Designing an antibody against a Sphingobacterium HPt domain-containing protein

The target, an HPt domain-containing protein from Sphingobacterium: MSKYLYIQPDLIKNNMFGDDQMIKTFIGMYLTHCQTDFNNLSQAVEQQDLAEISSKAHHMKPTMAYIGAKELHVQFQVLETAARRGTDLALILPLFHDLKKQFNHVMMELDHFYSSLS

The starting antibody Fv, with its heavy (HC) and light (LC) chains each numbered sequentially: VH: QVQLVQSGAEVRKPGASVKVSCKASGDTSSNYIISWVRQAPGQGLEWMGSILPSYGLAAYAQKFQGRVTITADESTSTAYMELSSLRSEDTAIYYCARYLVFYPEIDSWGKGTLVTVSS VL: DIQMTQSPSTLSASIGDRVTITCRASEGIFDLLAWYQQKPGKAPKLLIYKAGGLESGAPSRFSGSGSGTDFTLTISSLQPDDFATYYCQQGLSLRLTFGGGTKLEIK

A model of the two together, with the target as the first chain:
């Protein structure tokens, strides 16, 4: 039974460089990079800046692909598109809050995976 | 914006080694990957290996494992590729290429370094 | 590694033709595919990023499409400057792989 709902460990191992030390290094960089990018998106939402929301959601998509988080990749695309089209913030905020919960679960899964590597 | 300047053409005999340099200018971000890609005459592009200079971590294509060494000097923004035990089949243009970590479209290519291996 | 199968390997076409080049990945790569144009004696040049994004300065007659495993580069009306070799590149794996190339020749 897989304990990972969002990330795909086999994809991560296959797609990131060589041995376990390389993979662990890249996951460590990823945890910091991904958290930073998400914080930037959160700030854009707090500032109610639709252009920035679209831009920062766009930057999140490749980072979701690298870990195999297919559902989140789709959700960041939905958020990007909604913000780009000028969708009412009343509709964007619930979308963002649901995405934030999923993102936090992804980060917990990655941290567990990181700790499981030698 | 980022320019990659490669060292000049090289001629070598079989069995020798060659070391090609790639100096980056402009953008000094530590989040770049430098990749080495070669192209034999009339052939396609072949990835040889990459380095993440900020961590000194390199990875190599299986075909070149044991013959290629990729290094970087952060103080000069220069990456190096050394290929040993040269054969005539290693005659090719060797490109360095640079892309942002997590944004894998190559945004800068060097002009290439012709390495000729002949008796 | 992710294998990239590009077809055709050679394509003969006339000025004004609509040209289509395809690229298939051995596994899903989302939209992480780039297209490069290479002319003789020159380094490759980025043409399309993220499957469909046109690089700044690239002519609008170039377009890309696809996601998952199947991708297409289209030239809507072939011009003399477009006779070159084209390569796709997957970017999901940091162990980069390229398609075998498509040499576009004048008919």
């Amino acid at each position: 039974m897989s304990k990972y709902l969002y990330i795909q460990p086999d994809l991560i191992k296959n797609n990131m460089f060589g041995d376990d030390q390389m993979i662990k290094t890249f996951i460590g960089m990823y945890l910091t990079h991904c958290q930073t990018d998400f914080n930037n998106l959160s700030q854009a939402v707090e500032q109610q800046d639709l252009a920035e929301i679209s831009s920062k959601a766009h930057h999140m998509k490749p980072t979701m692909a690298y870990i195999g988080a297919k559902e989140l990749h789709v959700q960041f695309q939905v958020l990007e598109t909604a913000a780009r089209r000028g969708t009412d913030l009343a509709l964007i905020l619930p979308l963002f809050h649901d995405l934030k919960k999923q993102f936090n679960h992804v980060m917990m899964e990655l941290d567990h995976f990181y700790s499981s590597l030698s | 914006q980022v320019q990659l300047v490669q060292s000049g053409a090289e001629v070598r005999k079989p069995g020798a080694s060659v070391k090609v340099s790639c100096k980056a200018s402009g953008d000094t971000s530590s989040n770049y990957i430098i990749s080495w890609v070669r192209q034999a005459p009339g052939q396609g592009l072949e990835w040889m290996g990459s380095i993440l200079p900020s961590y000194g971590l390199a990875a190599y294509a299986q075909k070149f494992q044991g013959r290629v060494t990729i290094t970087a000097d952060e103080s000069t923004s220069t990456a190096y590729m050394e290929l040993s035990s040269l054969r005539s089949e290693d005659t090719a243009i060797y490109y360095c290429a640079r892309y942002l970590v997590f944004y894998p479209e190559i945004d800068s290519w060097g002009k290439g370094t012709l390495v000729t291996v002949s008796s | 590694d992710i294998q990239m199968t590009q077809s055709p390997s050679t394509l003969s076409a006339s000025i004004g033709d609509r040209v289509t080049i395809t690229c298939r990945a051995s596994e899903g790569i989302f939209d992480l595919l780039a297209w490069y144009q290479q002319k003789p004696g020159k380094a490759p040049k980025l043409l399309i990023y993220k499957a469909g994004g046109l690089e700044s300065g690239a002519p609008s007659r170039f377009s890309g499409s696809g996601s998952g495993t199947d991708f297409t580069l289209t030239i809507s009306s072939l011009q003399p400057d477009d006779f070159a070799t084209y390569y796709c590149q997957q970017g999901l794996s940091l162990r980069l792989t390229f398609g075998g190339g498509t040499k576009l020749e004048i008919k």

However plausible, the structures and binding effects described here are computed predictions, not measurements.

1. Is complex formation predicted to be favoured or disfavoured by HC p.Ser50Phe, in CDR-H2? Strongly favoured. Serine only grazes target Phe17, whereas phenylalanine packs against both Phe17 and Met22, and HC Trp47 also comes to rest on Phe17. The ring probably fills a hydrophobic gap that a small, polar side chain leaves open. The mutation is carried forward.

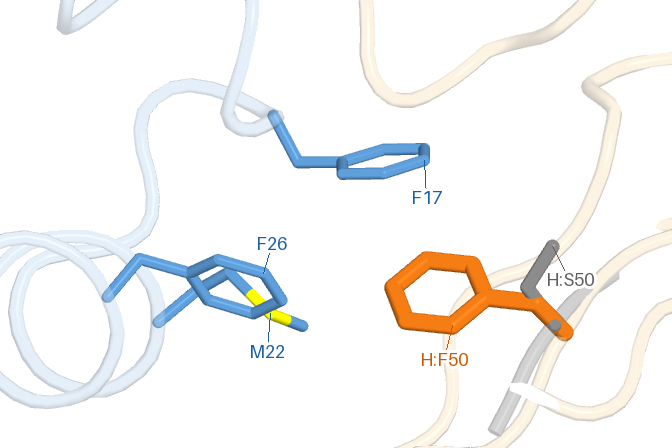
HC p.Ser50Phe, with the old side chain in gray, the new one in orange, and target Phe17, Met22 and Phe26 in blue. Dashes in these pictures mark polar contacts in a single prediction; a bond that most other predictions lack is treated as absent in the text.

2. Is it true, as a colleague might suggest, that adding HC p.Ala59Phe in CDR-H2 lowers predicted binding? Yes, it does. Alanine already touches target Phe17, and phenylalanine adds Met22, but HC Ile33 loses target Phe26 and HC Leu57 loses target Gln21. A second large ring may crowd this patch, so Ala59 stays.

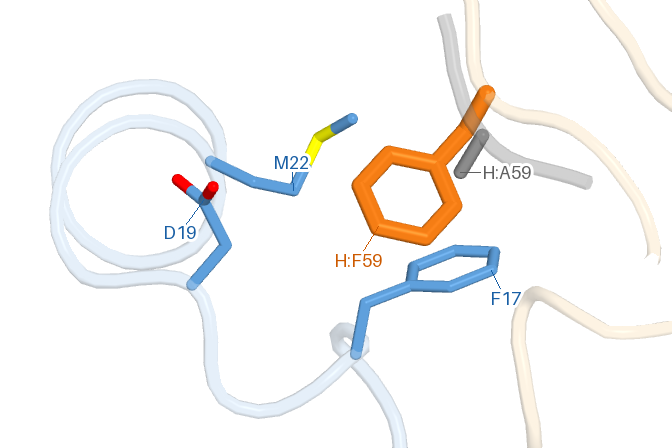
HC p.Ala59Phe beside target Phe17, Asp19 and Met22.

3. Is HC p.Tyr103Asn, in CDR-H3, likely to strengthen binding? No, it is predicted to be neutral. Tyrosine lies against target His33, while the smaller asparagine merely brushes target Tyr66. That histidine contact apparently contributes little, and with nothing gained, tyrosine remains.

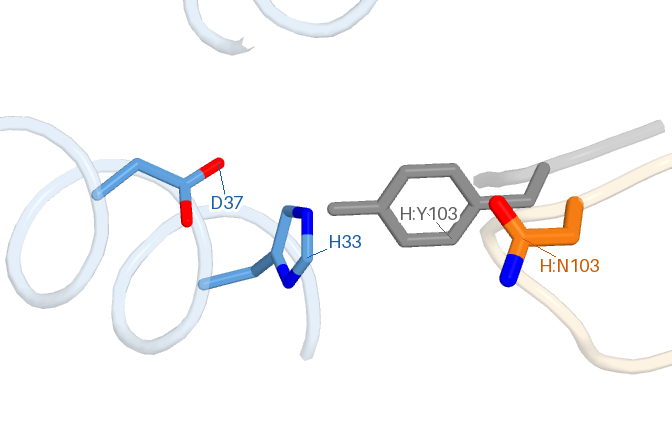
HC p.Tyr103Asn with target His33 and Asp37.

4. How is modelled binding affected by HC p.Leu57Ile, in CDR-H2? Negatively. Leucine spans Gln21, Met22 and Thr25 on a target helix, and isoleucine keeps only the last two. HC Phe50 also loses target Met22. The two isomers are similarly hydrophobic, so shape is the likely cause, since isoleucine branches closer to the backbone. Leucine stays.

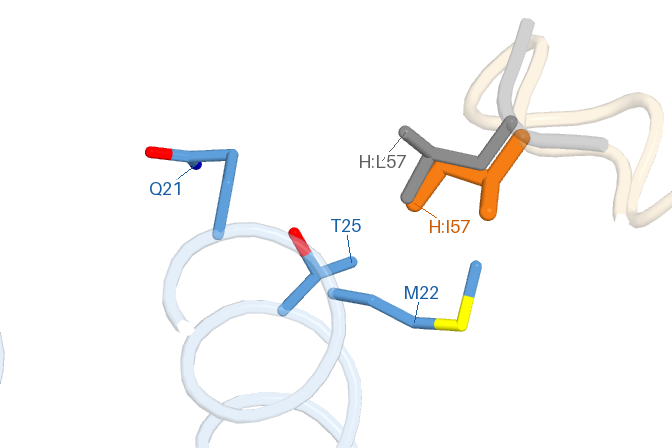
HC p.Leu57Ile against target Gln21, Met22 and Thr25.

5. Is the variant with LC p.Leu32Arg, in CDR-L1, predicted to bind worse than the best design so far? Yes, much worse. Both side chains contact target Pro62 and Tyr66, but arginine brings a charge to a largely nonpolar surface, which is probably costly. Packing also disappears elsewhere, including that of HC Pro104 on target Tyr66. Leucine is retained.

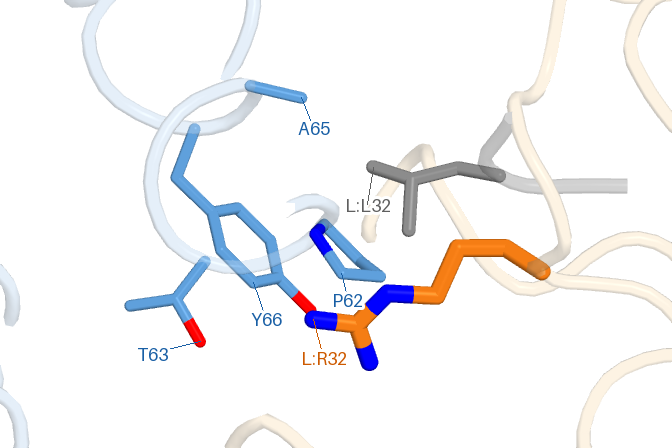
LC p.Leu32Arg among target Pro62, Thr63, Ala65 and Tyr66.

6. Suppose HC p.Phe50Tyr were present in CDR-H2. Would we expect a poorer binder? Yes, a far poorer one. Tyrosine touches target Phe26 but gives up the contacts phenylalanine makes with target Phe17 and Met22. The only chemical difference is a hydroxyl, which suggests that this site has neither room nor a partner for it. Phe50 stays.

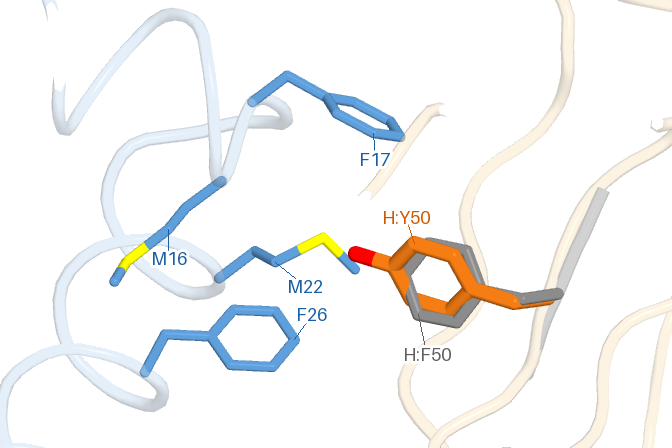
HC p.Phe50Tyr with target Met16, Phe17, Met22 and Phe26.

7. Do the predictions favour or disfavour complex formation with HC p.Tyr55Gln, in CDR-H2? Neither; formation is about the same. Tyrosine covers target Thr25 and Met29, and glutamine keeps only Thr25. Meanwhile HC Leu57 gains target Phe26, and HC Tyr103 hydrogen-bonds to target Asp37. Either the ring matters little or these gains offset its loss. The mutation is not adopted.

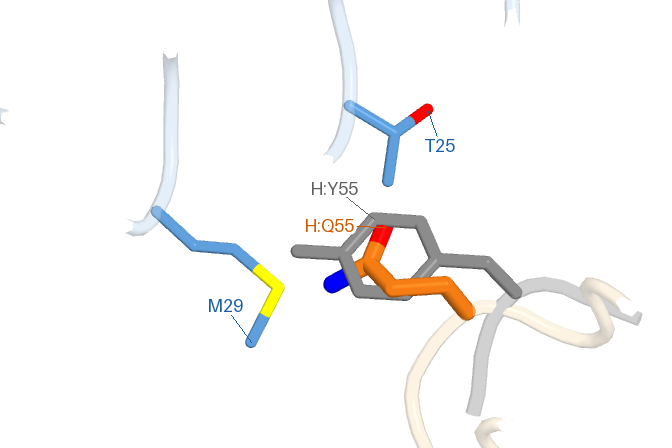
HC p.Tyr55Gln next to target Thr25 and Met29.

8. Would a colleague be correct to expect weaker binding from LC p.Asp31Trp, in CDR-L1, than from the best design so far? Yes, it is predicted to be far weaker. Aspartate forms a salt bridge with target Lys61. Tryptophan leans on Lys61 and Pro62 but cannot pair with the lysine's charge, and LC Leu92 loses target Ala65. Extra bulk seems a poor exchange for an ion pair, so aspartate stays.

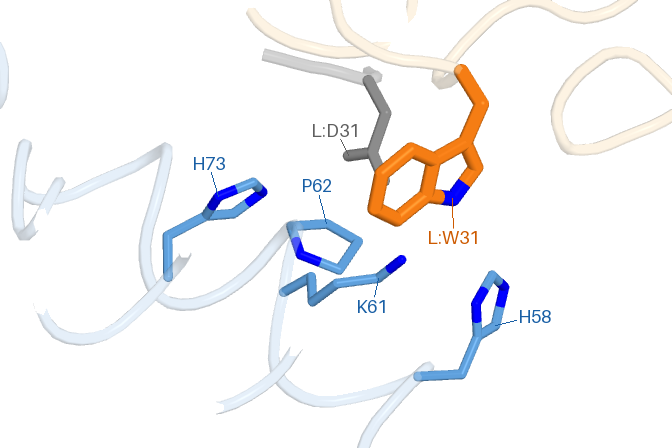
LC p.Asp31Trp with target His58, Lys61, Pro62 and His73.

9. Is stronger binding likely with LC p.Phe30Ile, also in CDR-L1? No, the prediction is a large drop. Phenylalanine reaches target Ala65, Lys70 and His73, but isoleucine reaches only Ala65, and nearby LC Leu32 loses target Tyr66. Hydrophobicity alone appears insufficient without the ring's length and flat face. Phenylalanine is kept.

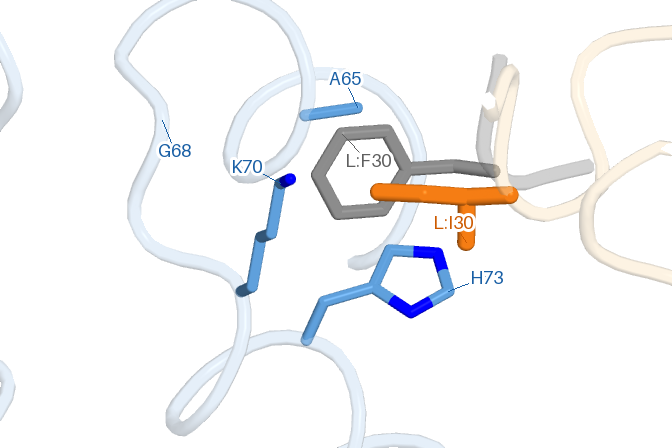
LC p.Phe30Ile near target Ala65, Gly68, Lys70 and His73.

10. What does LC p.Lys50Arg, in CDR-L2, do to predicted binding? It improves it. Lysine rests against target His58 and Pro62, whereas arginine keeps Pro62 and hydrogen-bonds to His58. In addition, LC Asp31 gains a hydrogen bond to target His73, and HC Tyr103 gains one to the backbone of target His59. The charge is unchanged, so the benefit probably comes from the guanidinium group's reach and bonding geometry. This becomes the best design so far.

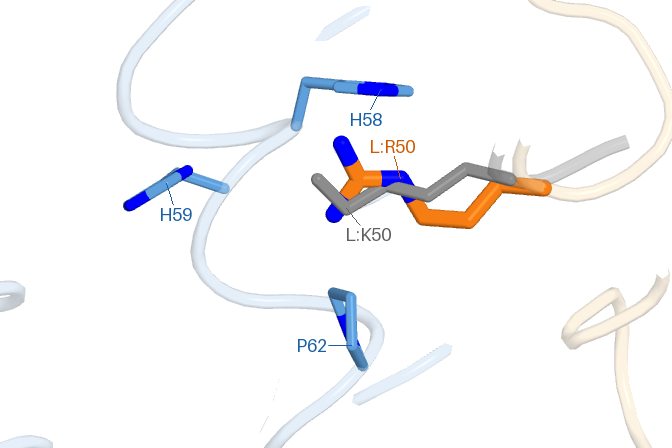
LC p.Lys50Arg beside target His58, His59 and Pro62.

11. Does the variant with HC p.Val101Thr, in CDR-H3, bind worse in the model than the best design so far? No, they are comparable. Valine contacts target Phe26, and the similarly shaped threonine contacts both Phe26 and Met29. The extra packing may balance the cost of a hydroxyl among nonpolar neighbours. Valine remains.

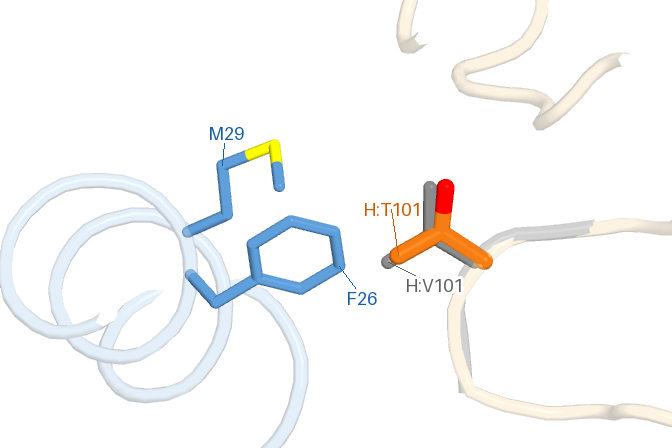
HC p.Val101Thr against target Phe26 and Met29.

12. Suppose CDR-L3 carried LC p.Leu92Arg. Would the antibody be predicted to bind more poorly? Yes, more poorly. Leucine sits against target Ala65, while arginine only skims target Leu11, Asn15, Ala65 and Tyr66, and neighbouring LC Ser93 loses Asn15. A charge with no partner is the probable liability, and leucine stays.

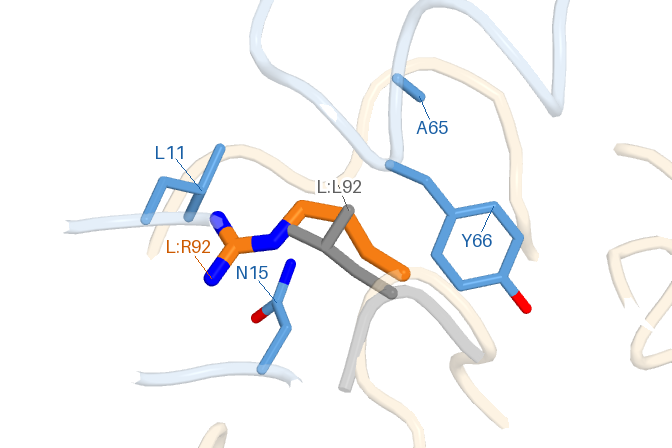
LC p.Leu92Arg with target Leu11, Asn15, Ala65 and Tyr66.

13. Is the modelled complex favoured or disfavoured by HC p.Phe102Met, in CDR-H3? Favoured. Phenylalanine packs against target Met29, Tyr30, His33, Thr63 and Tyr66. Methionine keeps just Tyr30 and His33, but its backbone hydrogen-bonds to Tyr66. HC Val101 picks up target Met29 and LC Leu92 picks up Tyr66, although other contacts go, including the bond from HC Tyr103 to the target His59 backbone. The flexible side chain may let the loop settle more comfortably. The mutation is carried forward.

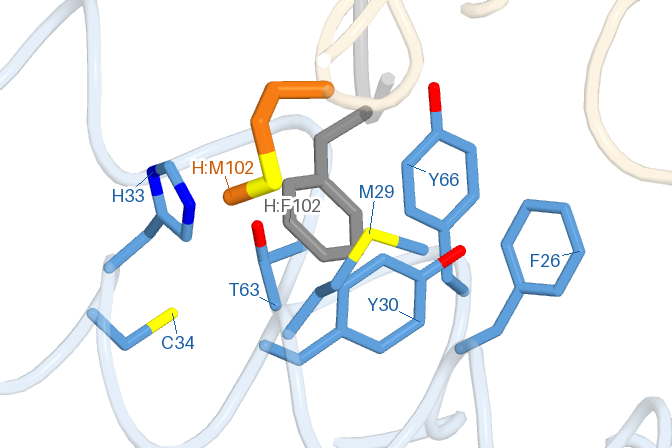
HC p.Phe102Met among target Met29, Tyr30, His33, Thr63 and Tyr66.

14. Is it true, as a colleague might think, that LC p.Leu92Ile in CDR-L3 weakens predicted binding? No, it is comparable to the best design so far. Leucine packs against target Ala65 and Tyr66, while isoleucine only lightly touches these and Asn15. Arginine was similarly loose and fared worse, which suggests that nonpolar character matters more here than a snug fit. Leucine is retained.

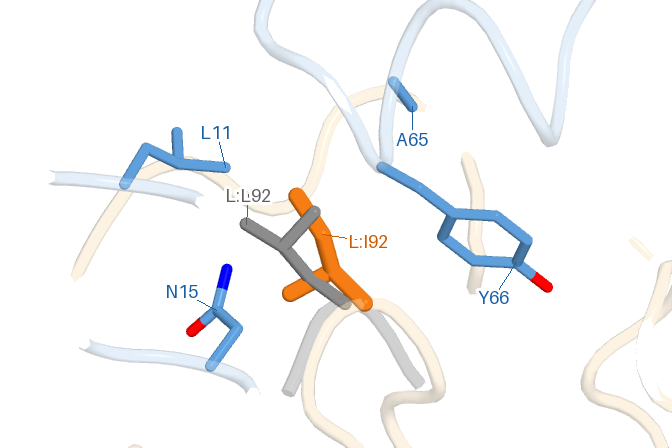
LC p.Leu92Ile with target Leu11, Asn15, Ala65 and Tyr66.

The best design overall combines HC p.Ser50Phe, HC p.Phe102Met and LC p.Lys50Arg, and is predicted to bind far better than the starting antibody.

Its sequence: VH: QVQLVQSGAEVRKPGASVKVSCKASGDTSSNYIISWVRQAPGQGLEWMGFILPSYGLAAYAQKFQGRVTITADESTSTAYMELSSLRSEDTAIYYCARYLVMYPEIDSWGKGTLVTVSS VL: DIQMTQSPSTLSASIGDRVTITCRASEGIFDLLAWYQQKPGKAPKLLIYRAGGLESGAPSRFSGSGSGTDFTLTISSLQPDDFATYYCQQGLSLRLTFGGGTKLEIK

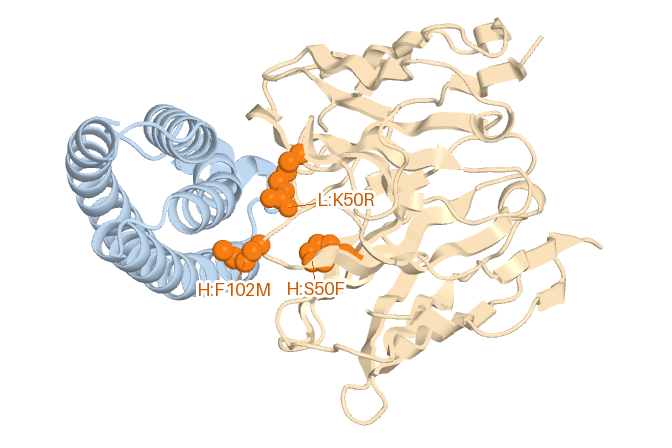
The whole final complex, with the target in pale blue, the antibody in pale orange and the mutated side chains as orange spheres.

So what does this target want? Around its Phe17, Met22 and Phe26, the predictions favour well-fitted hydrophobic side chains: phenylalanine at HC 50, leucine at HC 57 and a small residue at HC 59. LC Leu94 shares this patch and forms a backbone hydrogen bond with target Asn15. Near target Pro62, Ala65 and Tyr66, they favour nonpolar residues at LC 32 and LC 92, an aromatic ring at LC 30 that extends to target Lys70 and His73, and flexible methionine at HC 102. The preferred charges have partners: LC Asp31 with target Lys61, and LC Arg50 with target His58.

HC 55, 101 and 103 each tolerate the polar replacement tried. The predictions argue against a hydroxyl on the HC 50 ring, early branching at HC 57, bulk at HC 59, arginine at LC 32 or LC 92, and giving up either the LC 30 ring or the LC 31 salt bridge.